User: Which surface of the target, a response regulator receiver protein from Sediminispirochaeta, does this minibinder cover?
Target: MAQVEGIGTDKRRLILLCDDELILRKVARKMIIACGYDAEVFDTGRDLIDYVEKKQGKEASAVIIDLQMPDMDGVALFRYFRRTFPLLPVIISTGHVDEESISSAKAVGVFYLLYKPYSILELSRVLNLALASTEH
Starting binder: MKLSAEELIRLMREIMEEVREEQREYPKKHGDSKGDARRRYRRFRWVRYILRDLAAFIAARRAR

A model of the two together, with the target as the first chain:
């Protein structure tokens, strides 16, 4: 099917992911691509911000942010995206589920949570939900 | 999710290769300290979960 009609018409939506663990970034990139998206991954919040501010390449359709990173508070990064890119869905990923961190994220308006470790099914599900809210 | 069994198998192979490459490169970047085995184990625990989950999906796709 794709070899007959899909060539040149399938523009994959771009998913950004920021996580400071290299092996998780590599594996998540592969899973995002397997779900049918393009992926760009970043090890720091600064590199992610630099990427989106310079507009190098296609626009992102969603961003996945690790809640706890050494260089930047994930809540602060979430607030930056909500202020600067209000139509861009932000998915918060966390490896440590404590009620205080979750309550803080929900208090600032986080809608999409992805608990590590996550399966490819859970990743696909949260991406489908986030992207459905932005369809035009 | 609409991935075929063949696509899931390919993804699992690609993830396993990434893990093998990271294991070769980790000592070059961070040094190869025997005392750092616990940190290395924690990092790969997440990947092991993902691989086990993929294997279960592949088995389910093949069953019917």
């Amino acid at each position: 099917m794709a070899q007959v009609e899909g060539i040149g018409t399938d523009k994959r939506r771009l998913i950004l992911l920021c996580d400071d663990e290299l092996i998780l970034r590599k594996v998540a990139r592969k899973m995002i691509i397997a779900c049918g998206y393009d992926a760009e991954v970043f090890d720091t919040g600064r590199d992610l911000i630099d990427y989106v501010e310079k507009k190098q390449g296609k626009e992102a359709s969603a961003v996945i942010i690790d809640l706890q990173m050494p260089d930047m508070d994930g809540v602060a990064l979430f607030r930056y995206f909500r202020r600067t890119f209000p139509l861009l869905p932000v998915i918060i990923s966390t490896g440590h589920v404590d009620e205080e961190s979750i309550s803080s994220a929900k208090a600032v308006g986080v809608f999409y949570l992805l608990y590590k470790p996550y399966s490819i099914l859970e990743l696909s599900r949260v991406l489908n939900l986030a992207l459905a809210s932005t369809e035009h | 999710m609409k991935l075929s069994a063949e696509e899931l198998i390919r993804l699992m192979r690609e993830i396993m290769e990434e893990v093998r490459e990271e294991q070769r490169e980790y000592p070059k970047k961070h040094g190869d300290s025997k005392g750092d085995a616990r940190r290395r184990y924690r990092r790969f625990r997440w990947v092991r979960y993902i691989l086990r989950d993929l294997a279960a999906f592949i088995a389910a796709r093949r069953a019917r």

Reply: Its two helices cover the target helix bearing I23, V27, M31 and A34, plus the neighbouring stretch from K116 to L121. This largely hydrophobic patch is edged by the target's K26 and K30. All structures and outcomes here come from computation, not experiment. Each step is compared with the baseline, the best design so far.

User: Would Y49F and R62A make the binder better?

Reply: Probably not; it looks unchanged. Binder F49 rests on target P117 and Y118 as tyrosine does, suggesting the hydroxyl is dispensable. Position 62 has no lasting contact either way.

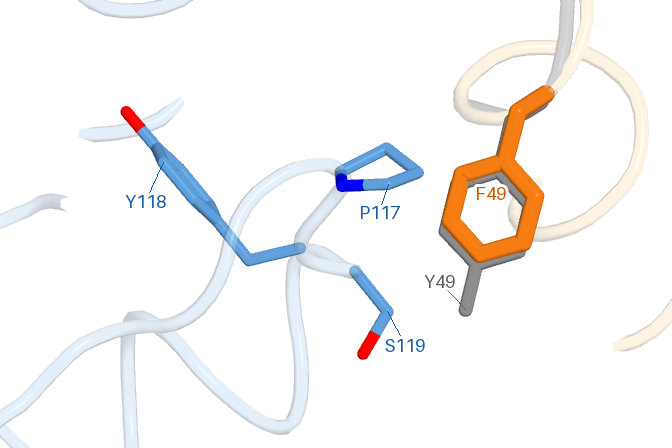
Y49F beside target P117, Y118 and S119, with the old side chain gray, the new orange and the target's residues blue. In every panel, a dashed line is a polar contact in that particular model; the description keeps to bonds found in a majority of the models.

User: Is the I15V, V19A, E21Q variant a tighter or looser binder?

Reply: Looser, by prediction, with no reliable placement on the target. In the baseline, binder I15 meets target V27, V19 grazes target I23, and the binder's E21 makes no stable contact. Shortening two hydrophobic side chains may underfill the interface.

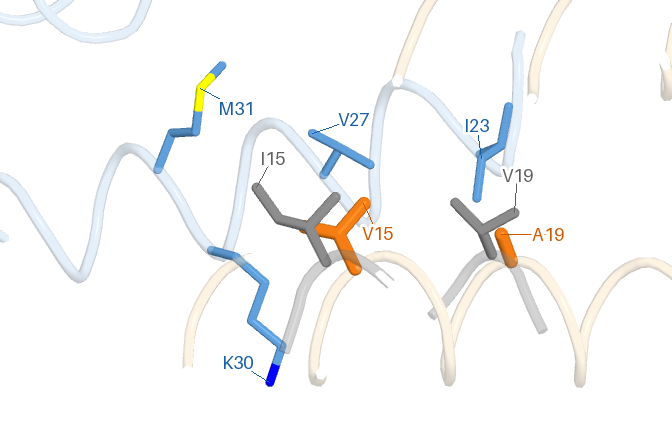
I15V and V19A laid onto the baseline pose, near target I23, V27 and K30.

User: How do L3F, E18R and E22D affect recognition?

Reply: Predicted recognition suffers, and the pose becomes uncertain. Baseline L3 touches target A34, while E18 and E22 form salt bridges with target K30 and K26. Arginine could repel those lysines, though its effect isn't isolated.

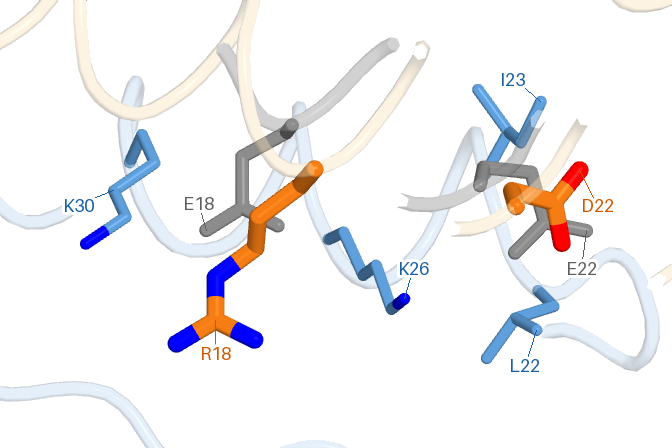
E18R and E22D near target K26 and K30.

User: Would I15M and Y49M hurt how the binder sticks?

Reply: Yes, they're predicted to hurt. Flexible methionines replace the residues against target V27, P117 and Y118, but without a trustworthy pose, the cause is unclear.

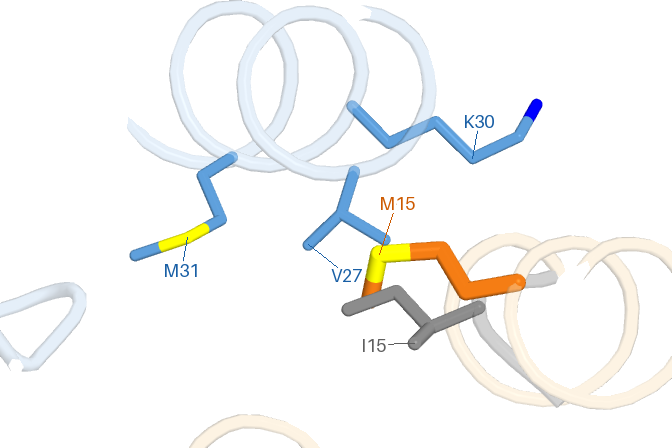
I15M near target V27, K30 and M31.

User: Would V19L, E22F and R42H improve the binder?

Reply: Probably, yes, and this becomes the baseline. Binder position 22 trades its salt bridge with target K26 for phenylalanine packing on target L22 and I23. Covering those hydrophobic side chains plausibly helps, although L19, still grazing I23, or H42, off the interface, could contribute.

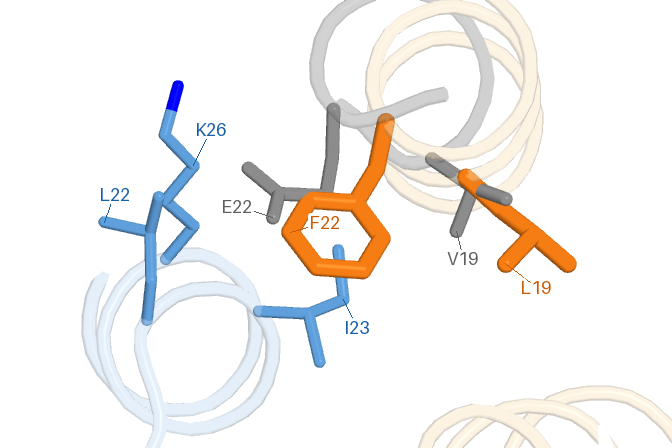
E22F and V19L near target L22, I23 and K26.

User: Tighter or looser with M1I, E14Q and Y49V?

Reply: Neither; predicted affinity matches the baseline, which stays. Each keeps its target partners: I120, L121 and S124 for position 1, K30 for 14, and P117 for 49. Neither the charge at 14 nor the ring at 49 seems essential.

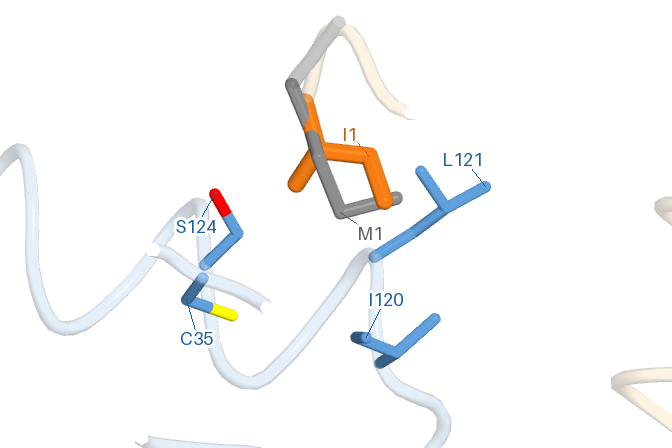
M1I near target I120, L121 and S124.

User: What do M12Y and D53Q do to recognition?

Reply: Modelled recognition improves, so both carry forward. Binder Q53 lies against target S119 as aspartate does, position 12 stays off the interface, and binder F57 regains a contact with target I120. A neutral amide may suit this hydrophobic neighbourhood better than an acid.

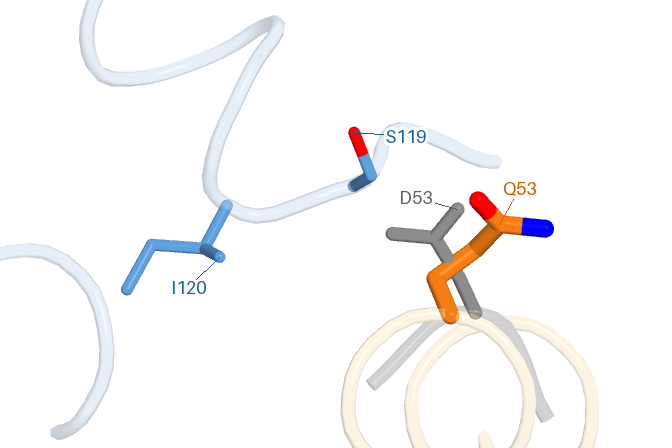
D53Q beside target S119 and I120.

User: Would E7T, L8Q and G35R hurt binding?

Reply: Yes, binding is expected to weaken. T7 gains target A34 and binder E14 pairs with target K30, but binder L3 loses A34, and M1 loses target I120 and L121. Positions 8 and 35 have no stable target contact, so any effect is presumably indirect.

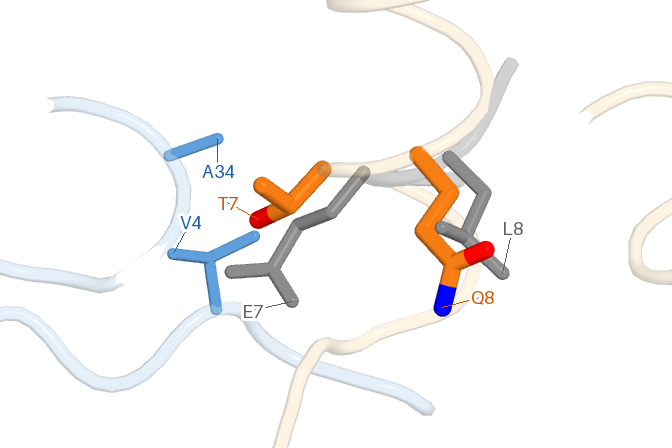
E7T and L8Q with target V4 and A34.

User: Would E18D and A56K make it better?

Reply: Probably, yes, giving a new baseline. The shorter D18 keeps the salt bridge to target K30 but gives up K26. Position 56 remains off the interface, and binder Y49 picks up target S119. These contacts don't readily explain the gain.

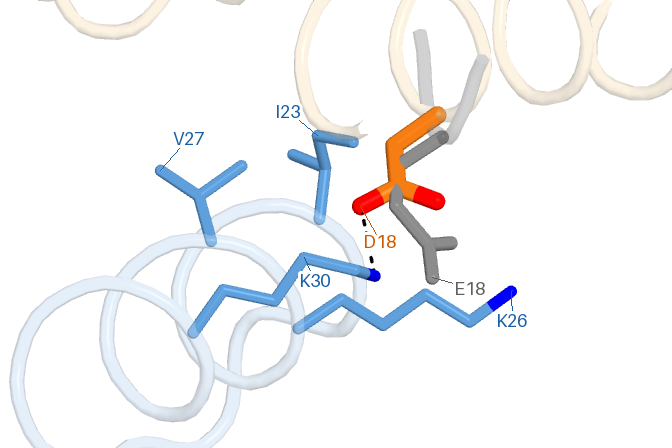
E18D near target K26, V27 and K30.

User: Does the L3V, L8Q, G35R variant bind more tightly or loosely?

Reply: Much more loosely, the predictions say. Binder position 3 moves from target A34 to C35 and I120, while binder L11 loses A34 and M1 loses I120. Positions 8 and 35 again lack contacts; a polar residue at 8 might disturb the binder's own packing.

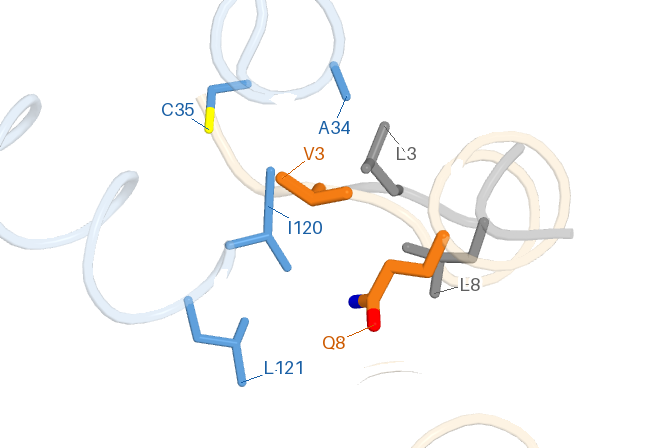
L3V and L8Q near target A34, C35 and I120.

User: How is recognition affected by L11T, V47L and Y49F?

Reply: It suffers badly in the prediction. T11 still meets target K30 and A34, L47 adds target I23 to V27, and F49 keeps tyrosine's partners. Since Y49F looks harmless earlier, the likelier causes are threonine's smaller, more polar surface or crowding by leucine.

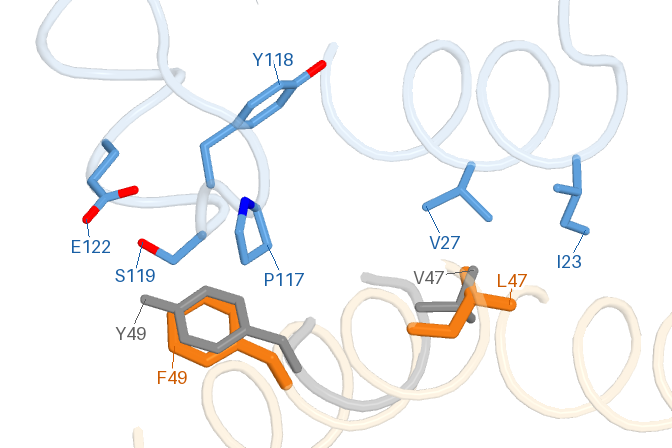
Y49F and V47L near target I23, V27, P117 and Y118.

User: Would F22L, Y49R and F57Q hurt?

Reply: Yes, the predicted loss is large. The binder's L22 keeps target I23, R49 keeps P117 but loses Y118 and S119, and Q57 keeps L121 but loses I120. Three aromatic rings go at once, so blame is hard to assign, though polar glutamine seems ill-suited to that hydrophobic spot.

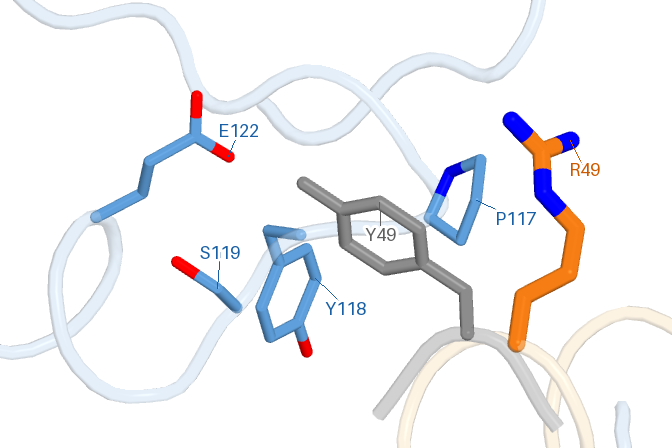
Y49R beside target P117, Y118 and S119.

User: Would G35R and Y49F improve things?

Reply: Probably not; the design looks unchanged, and the baseline stands. F49 retains target P117, Y118 and S119, and R35 makes no lasting contact. With G35R apparently tolerated, L8Q becomes the stronger suspect in the steps combining them.

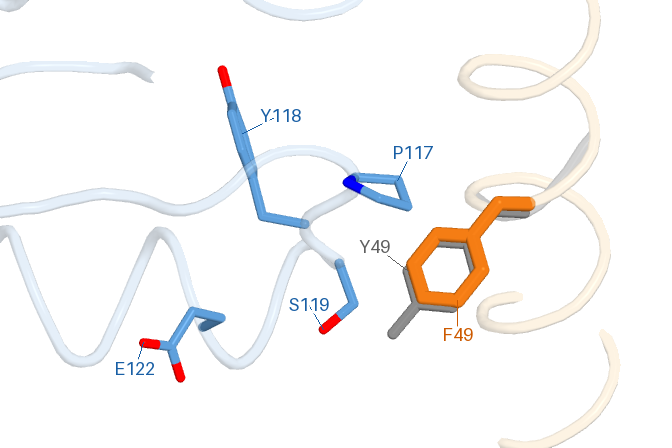
Y49F near target P117, Y118 and S119.

User: Tighter or looser with M1S and Y49F?

Reply: Neither; computed affinity is about level, so neither is kept. F49 again preserves its contacts, while S1 lets go of target I120, suggesting that this terminal contact contributes little.

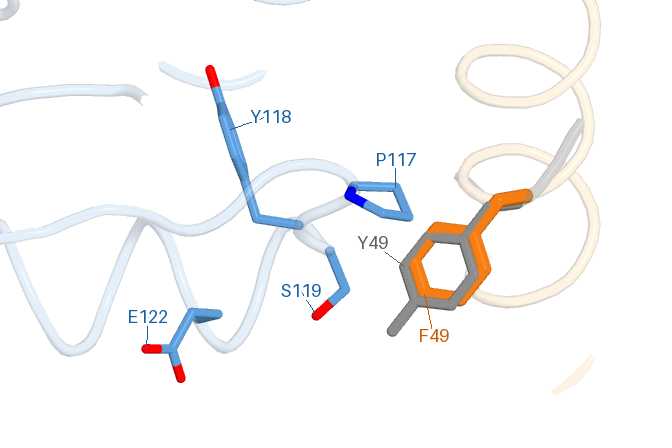
Y49F alongside target P117, Y118 and S119.

User: What happens to recognition with D18E, Y49L and I50S?

Reply: It is predicted to fall sharply. E18 restores the salt bridge to target K26, and L49 keeps only target P117. Binder position 50 loses target V27 and M31, with serine merely brushing Y118. Removing that central hydrophobic side chain is the likeliest cause.

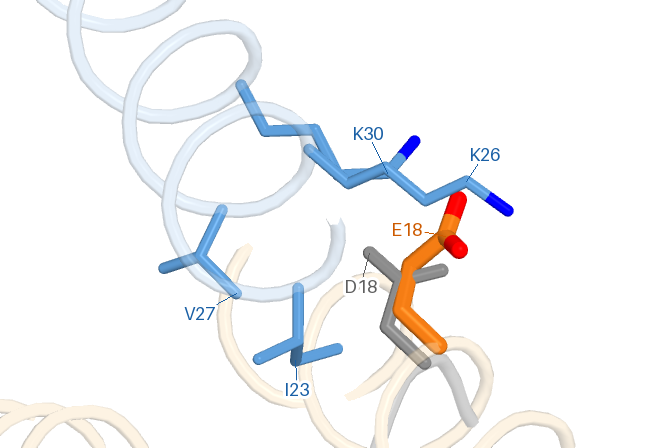
D18E near target K26, V27 and K30.

User: Would I15M, Y49R and F57M hurt binding?

Reply: No, they should help greatly, and they enter the baseline. M15 reaches target K30 as well as V27, R49 trades ring packing for a hydrogen bond to target P117's backbone, and M57 keeps target I120 but loses L121. The pose shifts, bringing binder L3 and L11 onto target I33 and R43 onto target I23. I15M and Y49R each appear in an earlier losing step, so their value may depend on the surrounding residues.

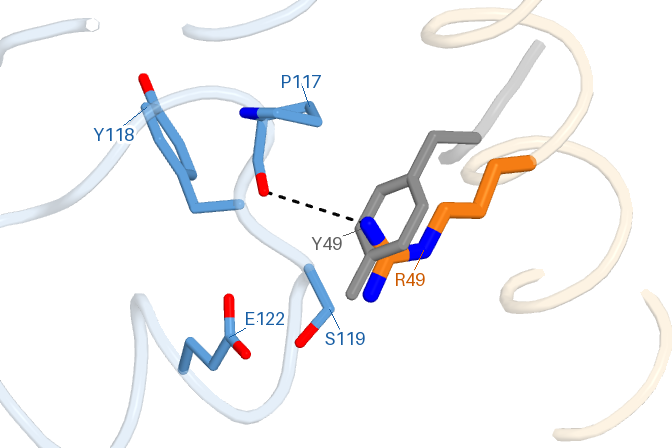
Y49R near target P117, Y118 and S119.

User: Which design is best overall, and what does this target want?

Reply: That last variant, predicted to be far better than the start: MKLSAEELIRLYREMMEDLREFQREYPKKHGDSKGDARRRYHRFRWVRRILRQLAKMIAARRAR

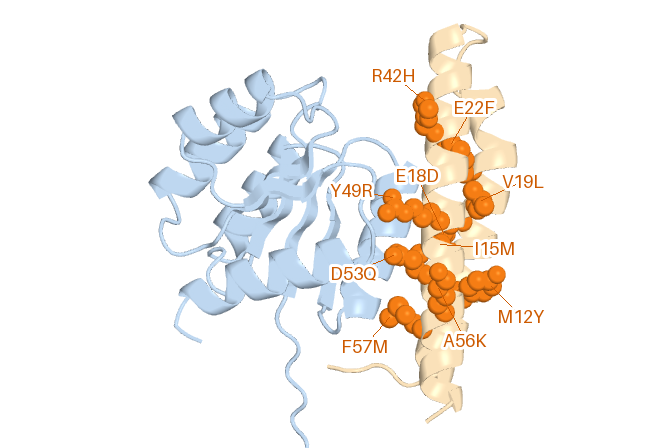
The final complex, target pale blue and binder pale orange, with side chains changed from the start as orange spheres.

The predictions favor a hydrophobic centre: binder L11, M15, F22 and V47 along the target helix from I23 to A34, I50 on target M31, and L54 and M57 on target I120. Binder W46, never varied, lies against target L24 and K116 to Y118.

At the edges, they favor an acid at binder 18 facing target K30 and neutral glutamine at 53 beside target S119. In the final pose, binder R39 and R43 pair with the target's E21, and the binder's own E21 with target K26. Binder positions 1 and 49 look comparatively tolerant.

They argue against polar residues at binder 8, 11, 50 and 57, a positive charge at 18, and shrinking 15 and 19. Each of these warnings is an inference from substitutions made together.